An antibody Fv against acyl carrier protein, mutation by mutation

The target is acyl carrier protein from Streptomyces violaceorubidus.

Target sequence: MTPFEMMRLMARTLDISHMETDDSFFEFGGNSLLAWQMIVELEERYGVRISLLDLVRSPTPDQLAAFVADRGTLDSTANR

Starting antibody Fv, with VH and VL each numbered sequentially: VH: EVQLVESGGGLVQPGGSLRLSCAASGFTVSDYAIHWVRQAPGKGLEWVASIITGGGETSYADSVKGRFTISADTSKNTAYLQMNSLRAEDTAVYYCARQTIVYVGGAYIELQSDKDYWGQGTLVTVSS VL: DIQMTQSPSSLSASVGDRVTITCRASQSVIDELAWYQQKPGKAPKLLIYSASSLASGVPSRFSGSRSGTDFTLTISSLQPEDFATYYCQQAIILPYTFGQGTKVEIK

Structure prediction before any mutation:
Amino acid sequence: MTPFEMMRLMARTLDISHMETDDSFFEFGGNSLLAWQMIVELEERYGVRISLLDLVRSPTPDQLAAFVADRGTLDSTANR
Amino acid sequence: EVQLVESGGGLVQPGGSLRLSCAASGFTVSDYAIHWVRQAPGKGLEWVASIITGGGETSYADSVKGRFTISADTSKNTAYLQMNSLRAEDTAVYYCARQTIVYVGGAYIELQSDKDYWGQGTLVTVSS
Amino acid sequence: DIQMTQSPSSLSASVGDRVTITCRASQSVIDELAWYQQKPGKAPKLLIYSASSLASGVPSRFSGSRSGTDFTLTISSLQPEDFATYYCQQAIILPYTFGQGTKVEIK
């Protein structure tokens, strides 16, 4: 996902009309329930799996898009 | 040592009231969410209510909304469940349990959907 | 509301048996599913959190897994102290919900 796609998802989840790619999900009204809603949608619609802790550590569209991209690379080379 | 101790259960007539207490030791209740979970005799577990004590956010099961109120007193390190307009179907053992939270960006966030410590339970019987 | 459906409702097994209990969520709860053990007259005890993570002090014979909305608790070699009722729970979507329970009896 691109930072802009992530930003649109976050803004939709928060029910706000405008968000920048460096705005924090939690500073813009995010809470536990909204965070879980977004995480469920990421998996169901986009095939992306993150934990709540991942979102807490990468709370902006820029950060989360980068985290997902890096983990997608790690998942391709999986060492479980 | 982390402990939760429920008290205040007993026999009450339909329409009556009881206040349950959940006294915590070994941790500070304002750093956690506190849940009430009940179990009718011979039945399964049912979530009743929760409070994120640091932020004061509360949530209730539909079966108890408008009749039960969860609260906390951080000076006493204790959560409460005020139960009003009691009905026979409220007869159960009532447990309190804690859940880890973190404060991020002005919000209290529940990191895991688990309850790691539970009290021993207190029995509430609603009978004529 | 998310319904958590456990299967079977009860089972009997011998010491040493591999026991499998399933829990199906009516919609996605991702990995955020907990398993609890409850012995008669006692409070529930957390066994597994986040679908597959073993709680502190829980024997390694217990394990959990997820496939989509289907979750499995496995006891690899049943012990006499494992007779209990087992519950799954989701607590990410209000109202928080438990499965109806699975009673495990030792033959």

Every structure and every binding effect described here was computed, not measured in a laboratory.

The first variant took the starting design as its parent and carried VH Y108S + VH L111N + VL I92T. Per the model, binding moved downward relative to the parent, which was kept. In CDR-H3, VH Tyr108 had made a backbone hydrogen bond to target Ser32, and VH Leu111 had lain against target Leu52. In CDR-L3, VL Ile92 had covered target Trp36. The variant came back without a trustworthy pose, so its new contacts are unknown. Asn111 and Thr92 are more polar than the residues they replaced, which probably suited Leu52 and Trp36 less well.

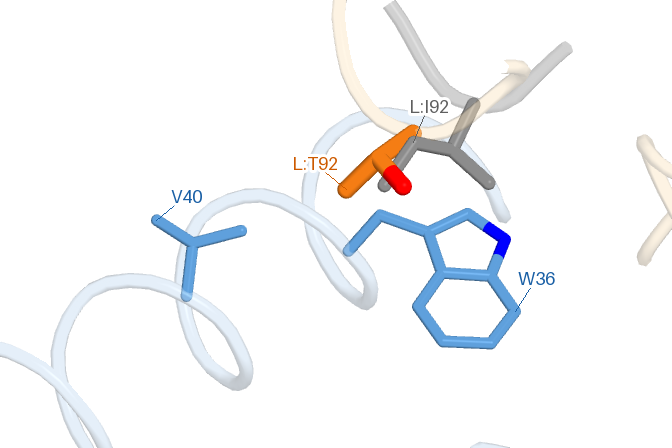
VL I92T beside target Trp36 and Val40, with the old side chain in gray, the new one in orange and target residues in blue. Each close-up shows one of several predicted models, with close polar atoms joined by dashes; the description keeps to bonds found in a majority of the models.

The next variant carried VH G105L + VH E110L + VL D31Y. All told, it was predicted to bind the target more weakly, and the parent stayed. VH Gly105 had only grazed target Phe26 and Glu27, while VH Glu110 had made a backbone hydrogen bond to target Ser32. VL Asp31, in CDR-L1, had formed a salt bridge with target Arg49. No reliable pose emerged for the variant. Tyr31 carries no negative charge to pair with Arg49, a plausible part of the loss.

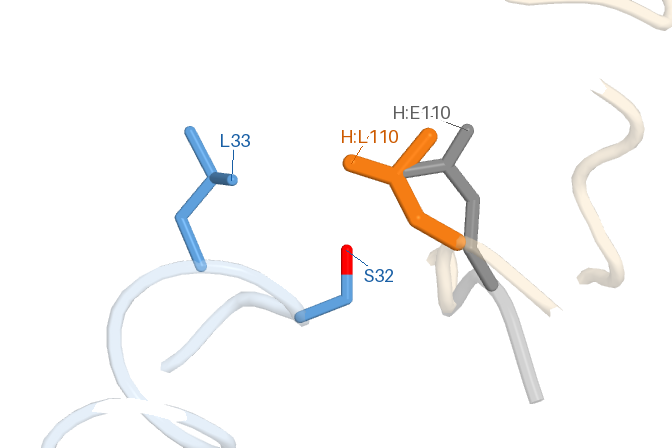
VH E110L beside target Ser32 and Leu33.

VH G105E + VL I92N + VL L94N followed. The binder bearing these mutations was modelled to stick to the target worse than the parent, so nothing was carried forward. In CDR-L3, VL Ile92 had rested on target Trp36 and VL Leu94 on target Leu33; VH Gly105 had made only light contact. The new arrangement could not be placed with confidence. Two polar asparagines facing hydrophobic target residues may explain the drop, though VH G105E was never tested apart from them.

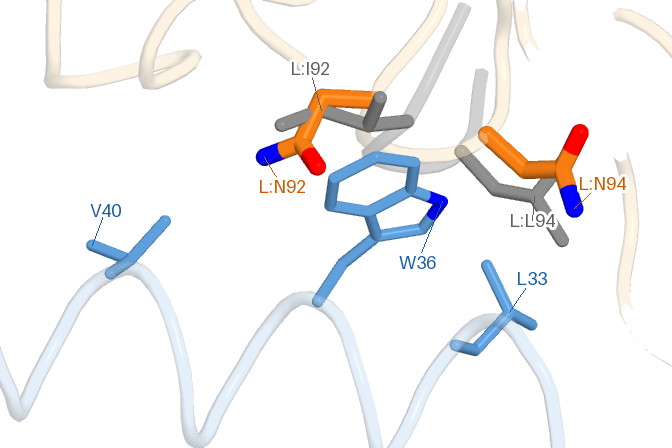
VL I92N and VL L94N, laid onto the earlier design's pose, near target Leu33, Trp36 and Val40.

The fourth variant combined three VL mutations, S28M + I30D + I92W. Against the target, it was predicted to perform worse than the parent, which remained in place. In CDR-L1, VL Ser28 had packed on target Glu44, and VL Ile30 had covered target Trp36, Ile39 and Val40. VL Ile92 had also sat on Trp36. The variant's own contacts could not be resolved. I30D put a negative charge where a hydrophobic side chain had met three hydrophobic residues, which likely hurt.

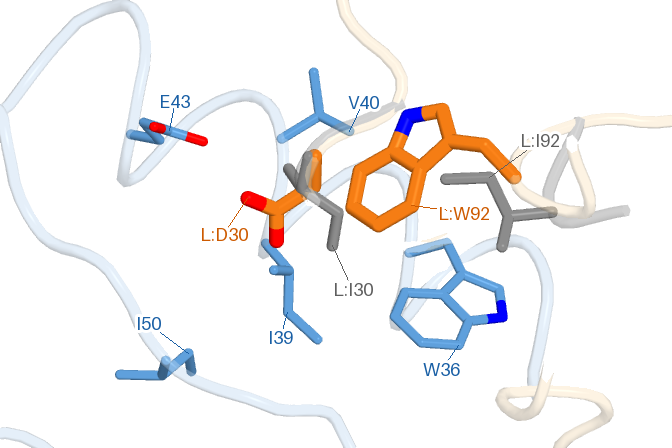
VL I92W and VL I30D, laid onto the earlier design's pose, near target Trp36, Ile39, Val40, Glu43 and Ile50.

VH Y103K + VH A107V + VL I30A came next. This variant's predicted affinity for the target increased by a large margin, and it became the new parent. VH position 103 made no steady target contact before or after. VH Ala107 had only grazed target Gly30, whereas Val107 packed on target Phe26. VL Ala30 kept just a light touch on target Ile39 and Glu43. Elsewhere, VL Gln27 now packed on target Trp36, VL Ser28 made a backbone hydrogen bond to Trp36, and VH Val102 reached target Val56. The backbone hydrogen bond of VH Glu110 and the packing of VL Glu32 on Trp36 were lost. The smaller Ala30 may have let its neighbors in CDR-L1 come closer, but the three mutations were not separated.

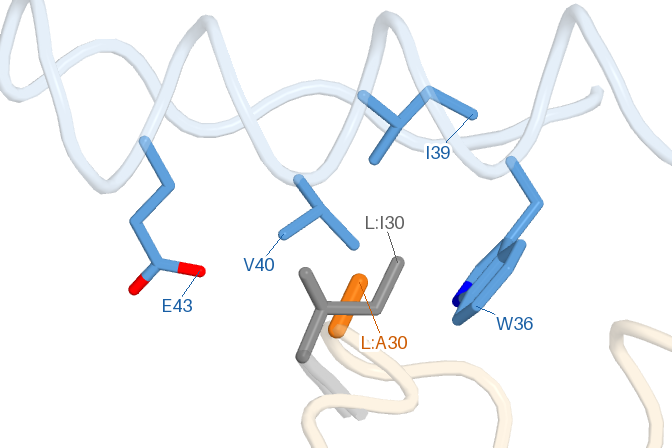
VL I30A beside target Trp36, Ile39, Val40 and Glu43.

On that new parent, the next variant carried VH V104Y + VH I109F + VL A30W. Per the model, binding moved sharply downward, and the parent was retained. VH Val104 had packed on target Phe26 and Val56. VH Ile109 had touched Phe26, Asn31, Ser32, Leu52 and Val56, more target residues than any other side chain changed here. The variant had no dependable pose. Three large aromatic side chains at once were perhaps too bulky for the space available.

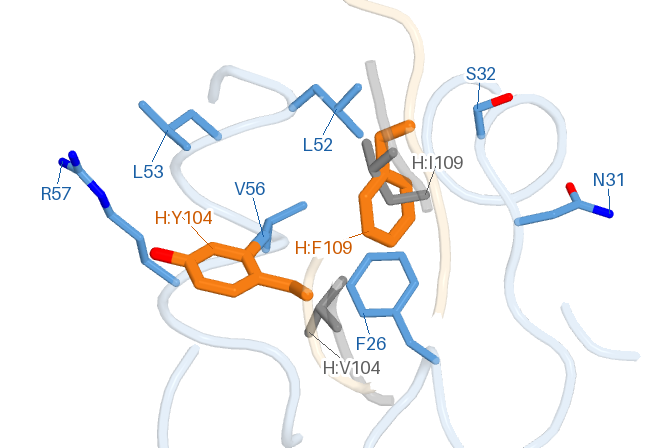
VH I109F and VH V104Y near target Phe26, Asn31, Ser32, Leu52, Leu53, Val56 and Arg57.

VH G105E + VH E110S + VL S28E was tried next. All told, the model had this variant binding the target much more weakly, and the parent stood. VL Ser28 had held target Trp36 through a backbone hydrogen bond and packed on target Val40. VH Gly105 had skimmed target Phe26 and Glu27, and VH Glu110 had lightly touched Ser32 and Leu52. The new contacts are uncertain. Glu105 and Glu28 both added negative charge near acidic target residues, so repulsion is a reasonable suspicion.

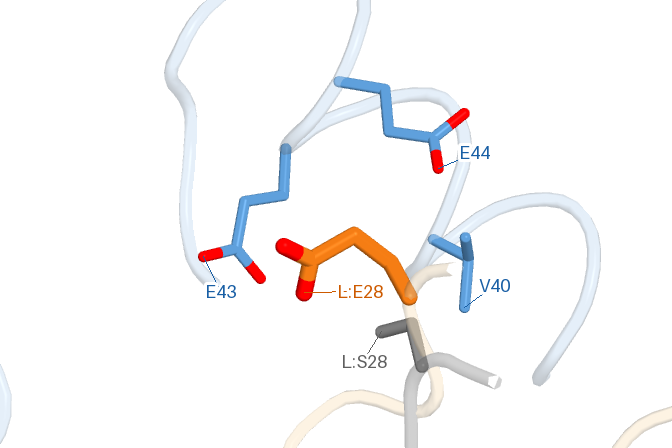
VL S28E beside target Val40, Glu43 and Glu44.

The following variant carried VH G54A + VH K115I + VL A30G. The binder bearing them was expected to stick to the target far worse than the parent, which was kept. VH Gly54, in CDR-H2, and VH Lys115, in CDR-H3, had no steady target contact, and VL Ala30 only brushed target Ile39 and Glu43. The variant could not be posed reliably. So large a drop is not explained by the contacts.

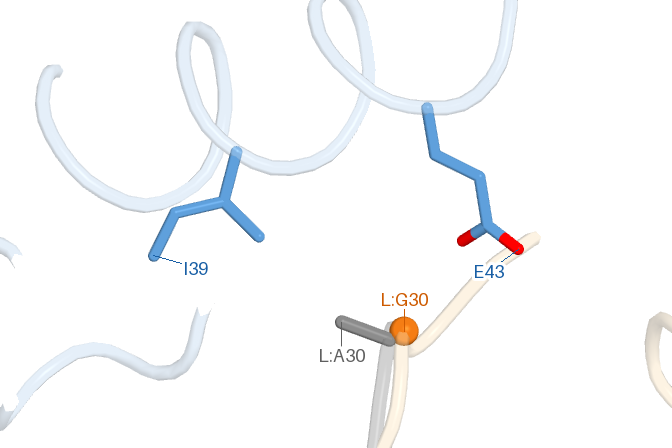
VL A30G beside target Ile39 and Glu43.

VH V107S + VL V29I + VL A91S came next. Against the target, this variant was predicted to perform far worse than the parent, so the parent did not change. VH Val107 had packed on target Phe26, and Ser107 made no steady contact. VL Ile29 lost the light touch Val29 had made on target Trp36, while VL position 91 contacted nothing steadily in either design. Also gone were VL Gln27 on Trp36, VL Ile93 on target Leu33, and the side-chain hydrogen bond from VL Glu32 to the backbone of target Leu52. Serine is smaller and more polar than valine, which fits the lost contact with Phe26.

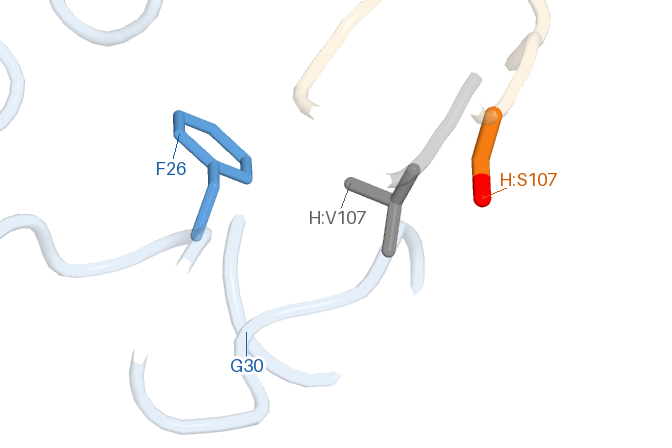
VH V107S beside target Phe26 and Gly30.

The tenth variant combined VH I109V + VL S28A + VL I93M. Its predicted affinity for the target decreased, and the parent was retained. Val109 kept target Phe26, Ser32 and Leu52 but gave up Asn31 and Val56. Ala28 lost the backbone hydrogen bond to Trp36 and the packing on Val40, resting on target Glu44 instead. Met93 only skimmed Leu33, where Ile93 had packed. VL Gln27 and Glu32 also lost their contacts with Trp36 and the Leu52 backbone. In return, VH Glu110 regained its backbone hydrogen bond to Ser32, and VL Ala30 and Glu32 packed on Trp36. Valine is smaller than isoleucine, which probably shortened its reach.

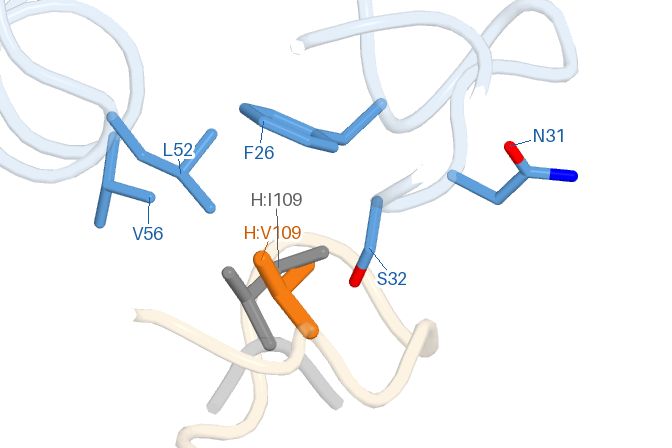
VH I109V beside target Phe26, Asn31, Ser32, Leu52 and Val56.

Next came VH L111V + VL S28H + VL I92A. Per the model, binding moved downward relative to the parent, which stayed. VH Leu111 had packed on target Leu52 and Leu53; Val111 kept Leu53 but exchanged Leu52 for Val56. His28 preserved the backbone hydrogen bond to Trp36 and the packing on Val40, and added Glu44. Ala92 still met Trp36. However, VL Gln27, Glu32 and Ile93 lost their contacts with Trp36, the Leu52 backbone and Leu33. Val111 and Ala92 offer less hydrophobic surface, a possible contributor.

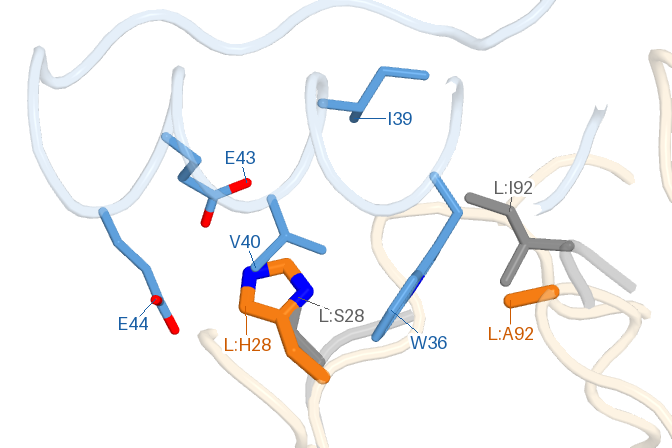
VL S28H and VL I92A near target Trp36, Ile39, Val40, Glu43 and Glu44.

Three CDR-H3 mutations, VH V102P + G105R + L111H, made up the next variant. All told, it was predicted to bind the target much more weakly, leaving the parent in place. VH Val102 had packed on target Val56, Gly105 had barely met Phe26 and Glu27, and Leu111 had covered Leu52 and Leu53. No firm pose was obtained. Histidine is more polar than leucine and probably a poorer partner for those two leucines.

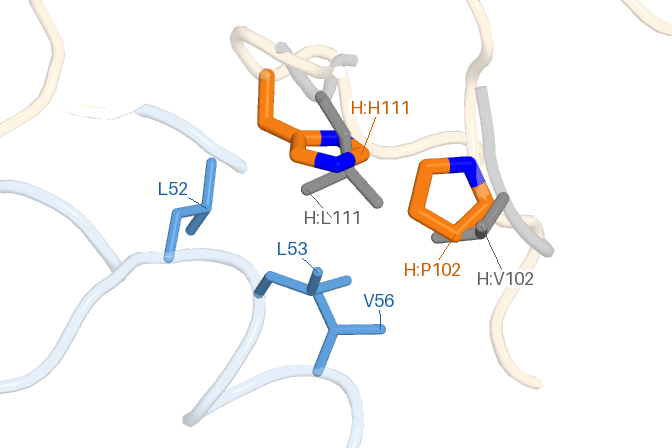
VH L111H and VH V102P near target Leu52, Leu53 and Val56.

VL S28W + I92V + I93L followed, all in the light chain. The binder bearing these mutations was modelled to stick to the target far worse than the parent, which was kept. Trp28 packed on target Glu43 and Glu44 and hydrogen-bonded to Glu44, but gave up Trp36 and Val40. Val92 still packed on Trp36, whereas Leu93 lost Leu33. VH Glu110, VL Ala30 and VL Glu32 gained contacts, yet VH Val102 and Ile109 let go of Val56, and VH Val107 let go of Phe26. The bulk of Trp28 may have shifted the binder.

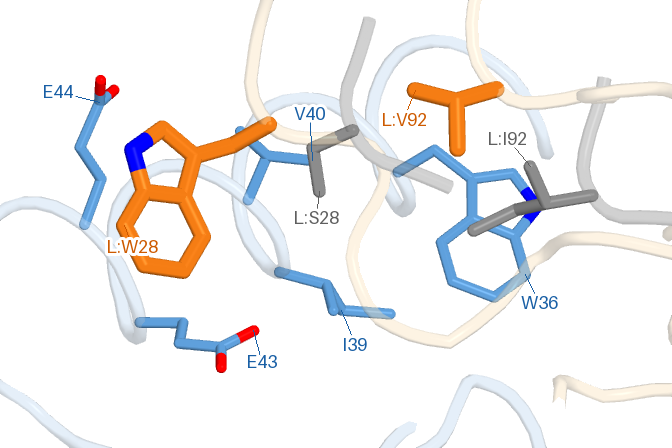
VL S28W and VL I92V near target Trp36, Ile39, Val40, Glu43 and Glu44.

VH G105L + VH E110D + VL D31F was next. Against the target, this variant was predicted to perform far worse than the parent, which held its place. VL Asp31 had kept its salt bridge with target Arg49, while VH Gly105 and Glu110 had made only light contacts. The variant's pose was too uncertain to read. Phe31, like Tyr31 earlier, cannot supply the negative charge that paired with Arg49.

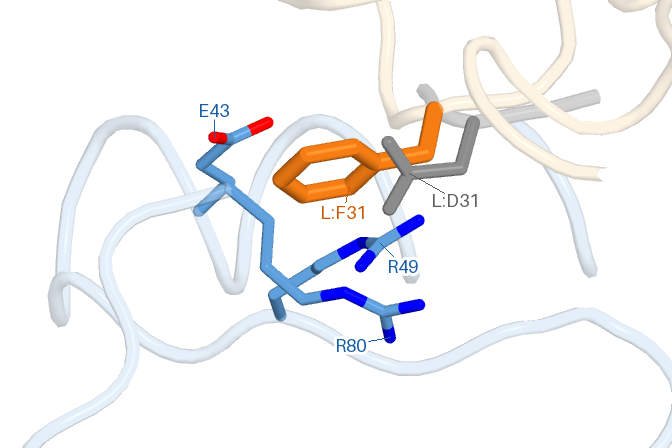
VL D31F beside target Glu43, Arg49 and Arg80.

The next variant carried VH V104P + V107I + I109T. Its predicted affinity for the target decreased greatly, and the parent was unchanged. All three positions had packed on target Phe26, with Val104 and Ile109 also meeting Val56. Where the new side chains lie is unclear. Thr109 is more polar than isoleucine, a likely handicap in this largely hydrophobic patch.

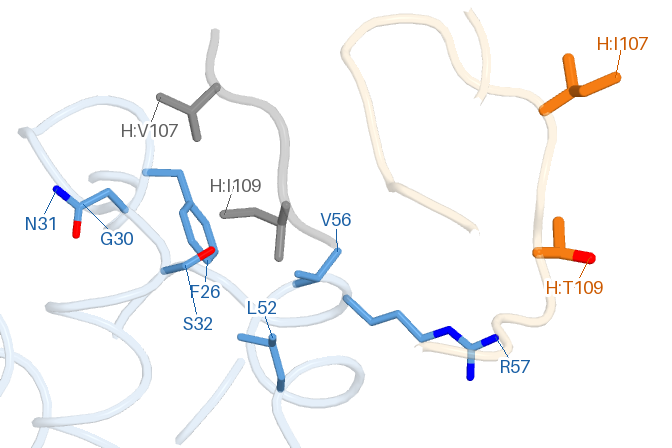
VH I109T and VH V107I, laid onto the earlier design's pose, near target Phe26, Gly30, Asn31, Ser32, Leu52, Val56 and Arg57.

VH G54A + VH V104M + VH K115E came last. Per the model, binding moved upward relative to the parent, and this variant replaced it. Met104 kept target Phe26 and Val56 and added Pro59. VH positions 54 and 115 made no steady contact before or after. VL Ile92 gained Leu52, while VH Val107 lost Phe26 and VH Ile109 lost Val56. Methionine is longer than valine and still hydrophobic, which suits the added contact, though its share of the gain was not isolated.

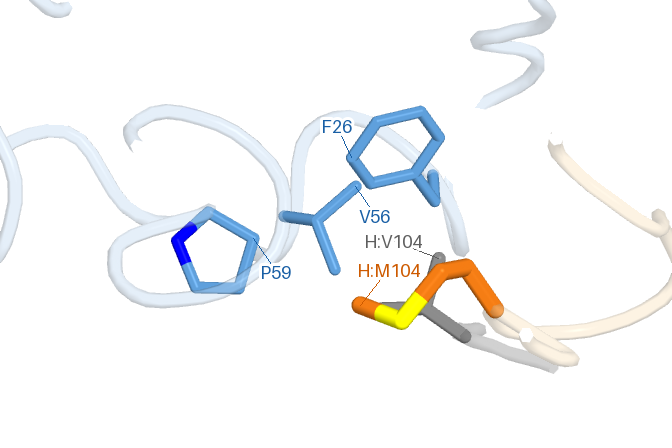
VH V104M beside target Phe26, Val56 and Pro59.

That variant is the overall best, predicted to bind far more strongly than the starting design. It carries VH G54A + Y103K + V104M + A107V + K115E and VL I30A.

Final design, VH and VL: VH: EVQLVESGGGLVQPGGSLRLSCAASGFTVSDYAIHWVRQAPGKGLEWVASIITAGGETSYADSVKGRFTISADTSKNTAYLQMNSLRAEDTAVYYCARQTIVKMGGVYIELQSDEDYWGQGTLVTVSS VL: DIQMTQSPSSLSASVGDRVTITCRASQSVADELAWYQQKPGKAPKLLIYSASSLASGVPSRFSGSRSGTDFTLTISSLQPEDFATYYCQQAIILPYTFGQGTKVEIK

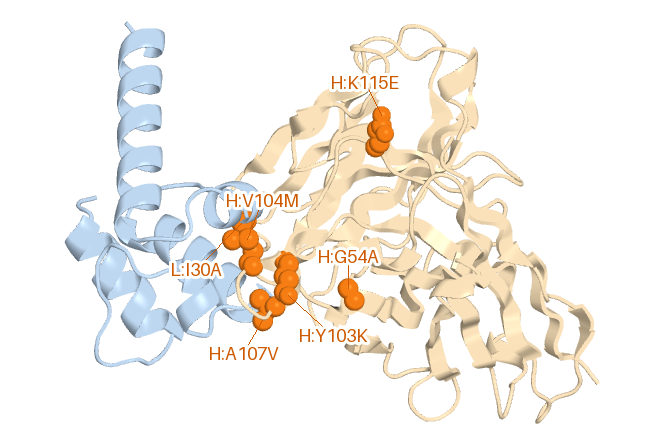
The whole final complex, target in pale blue and binder in pale orange, with side chains that differ from the start shown as orange spheres.

What does this target want from a binder? The predictions favor a hydrophobic CDR-H3 against Phe26, Leu52, Leu53, Val56 and Pro59. VH Val102, Met104, Ile109 and Leu111 fill that role, and every variant that made position 109 or 111 smaller, more polar or aromatic fell behind. On the light chain, Ile92 and Ile93 cover Trp36, Leu33 and Leu52, and no replacement at either position came out ahead. VL Asp31 should keep its negative charge for Arg49. VL Ser28 is best left alone, since all five substitutes sat in weaker variants. At VL position 30, alanine belonged to a much stronger variant, while Asp, Trp and Gly did not. VH Gly105 and Glu110 also appeared only in losing combinations when changed. It seems wise to avoid polar residues against the hydrophobic patch, added negative charge near Glu27 and Glu44, and several bulky aromatics at once. Because mutations came in threes, these remain leanings rather than proven rules for single positions.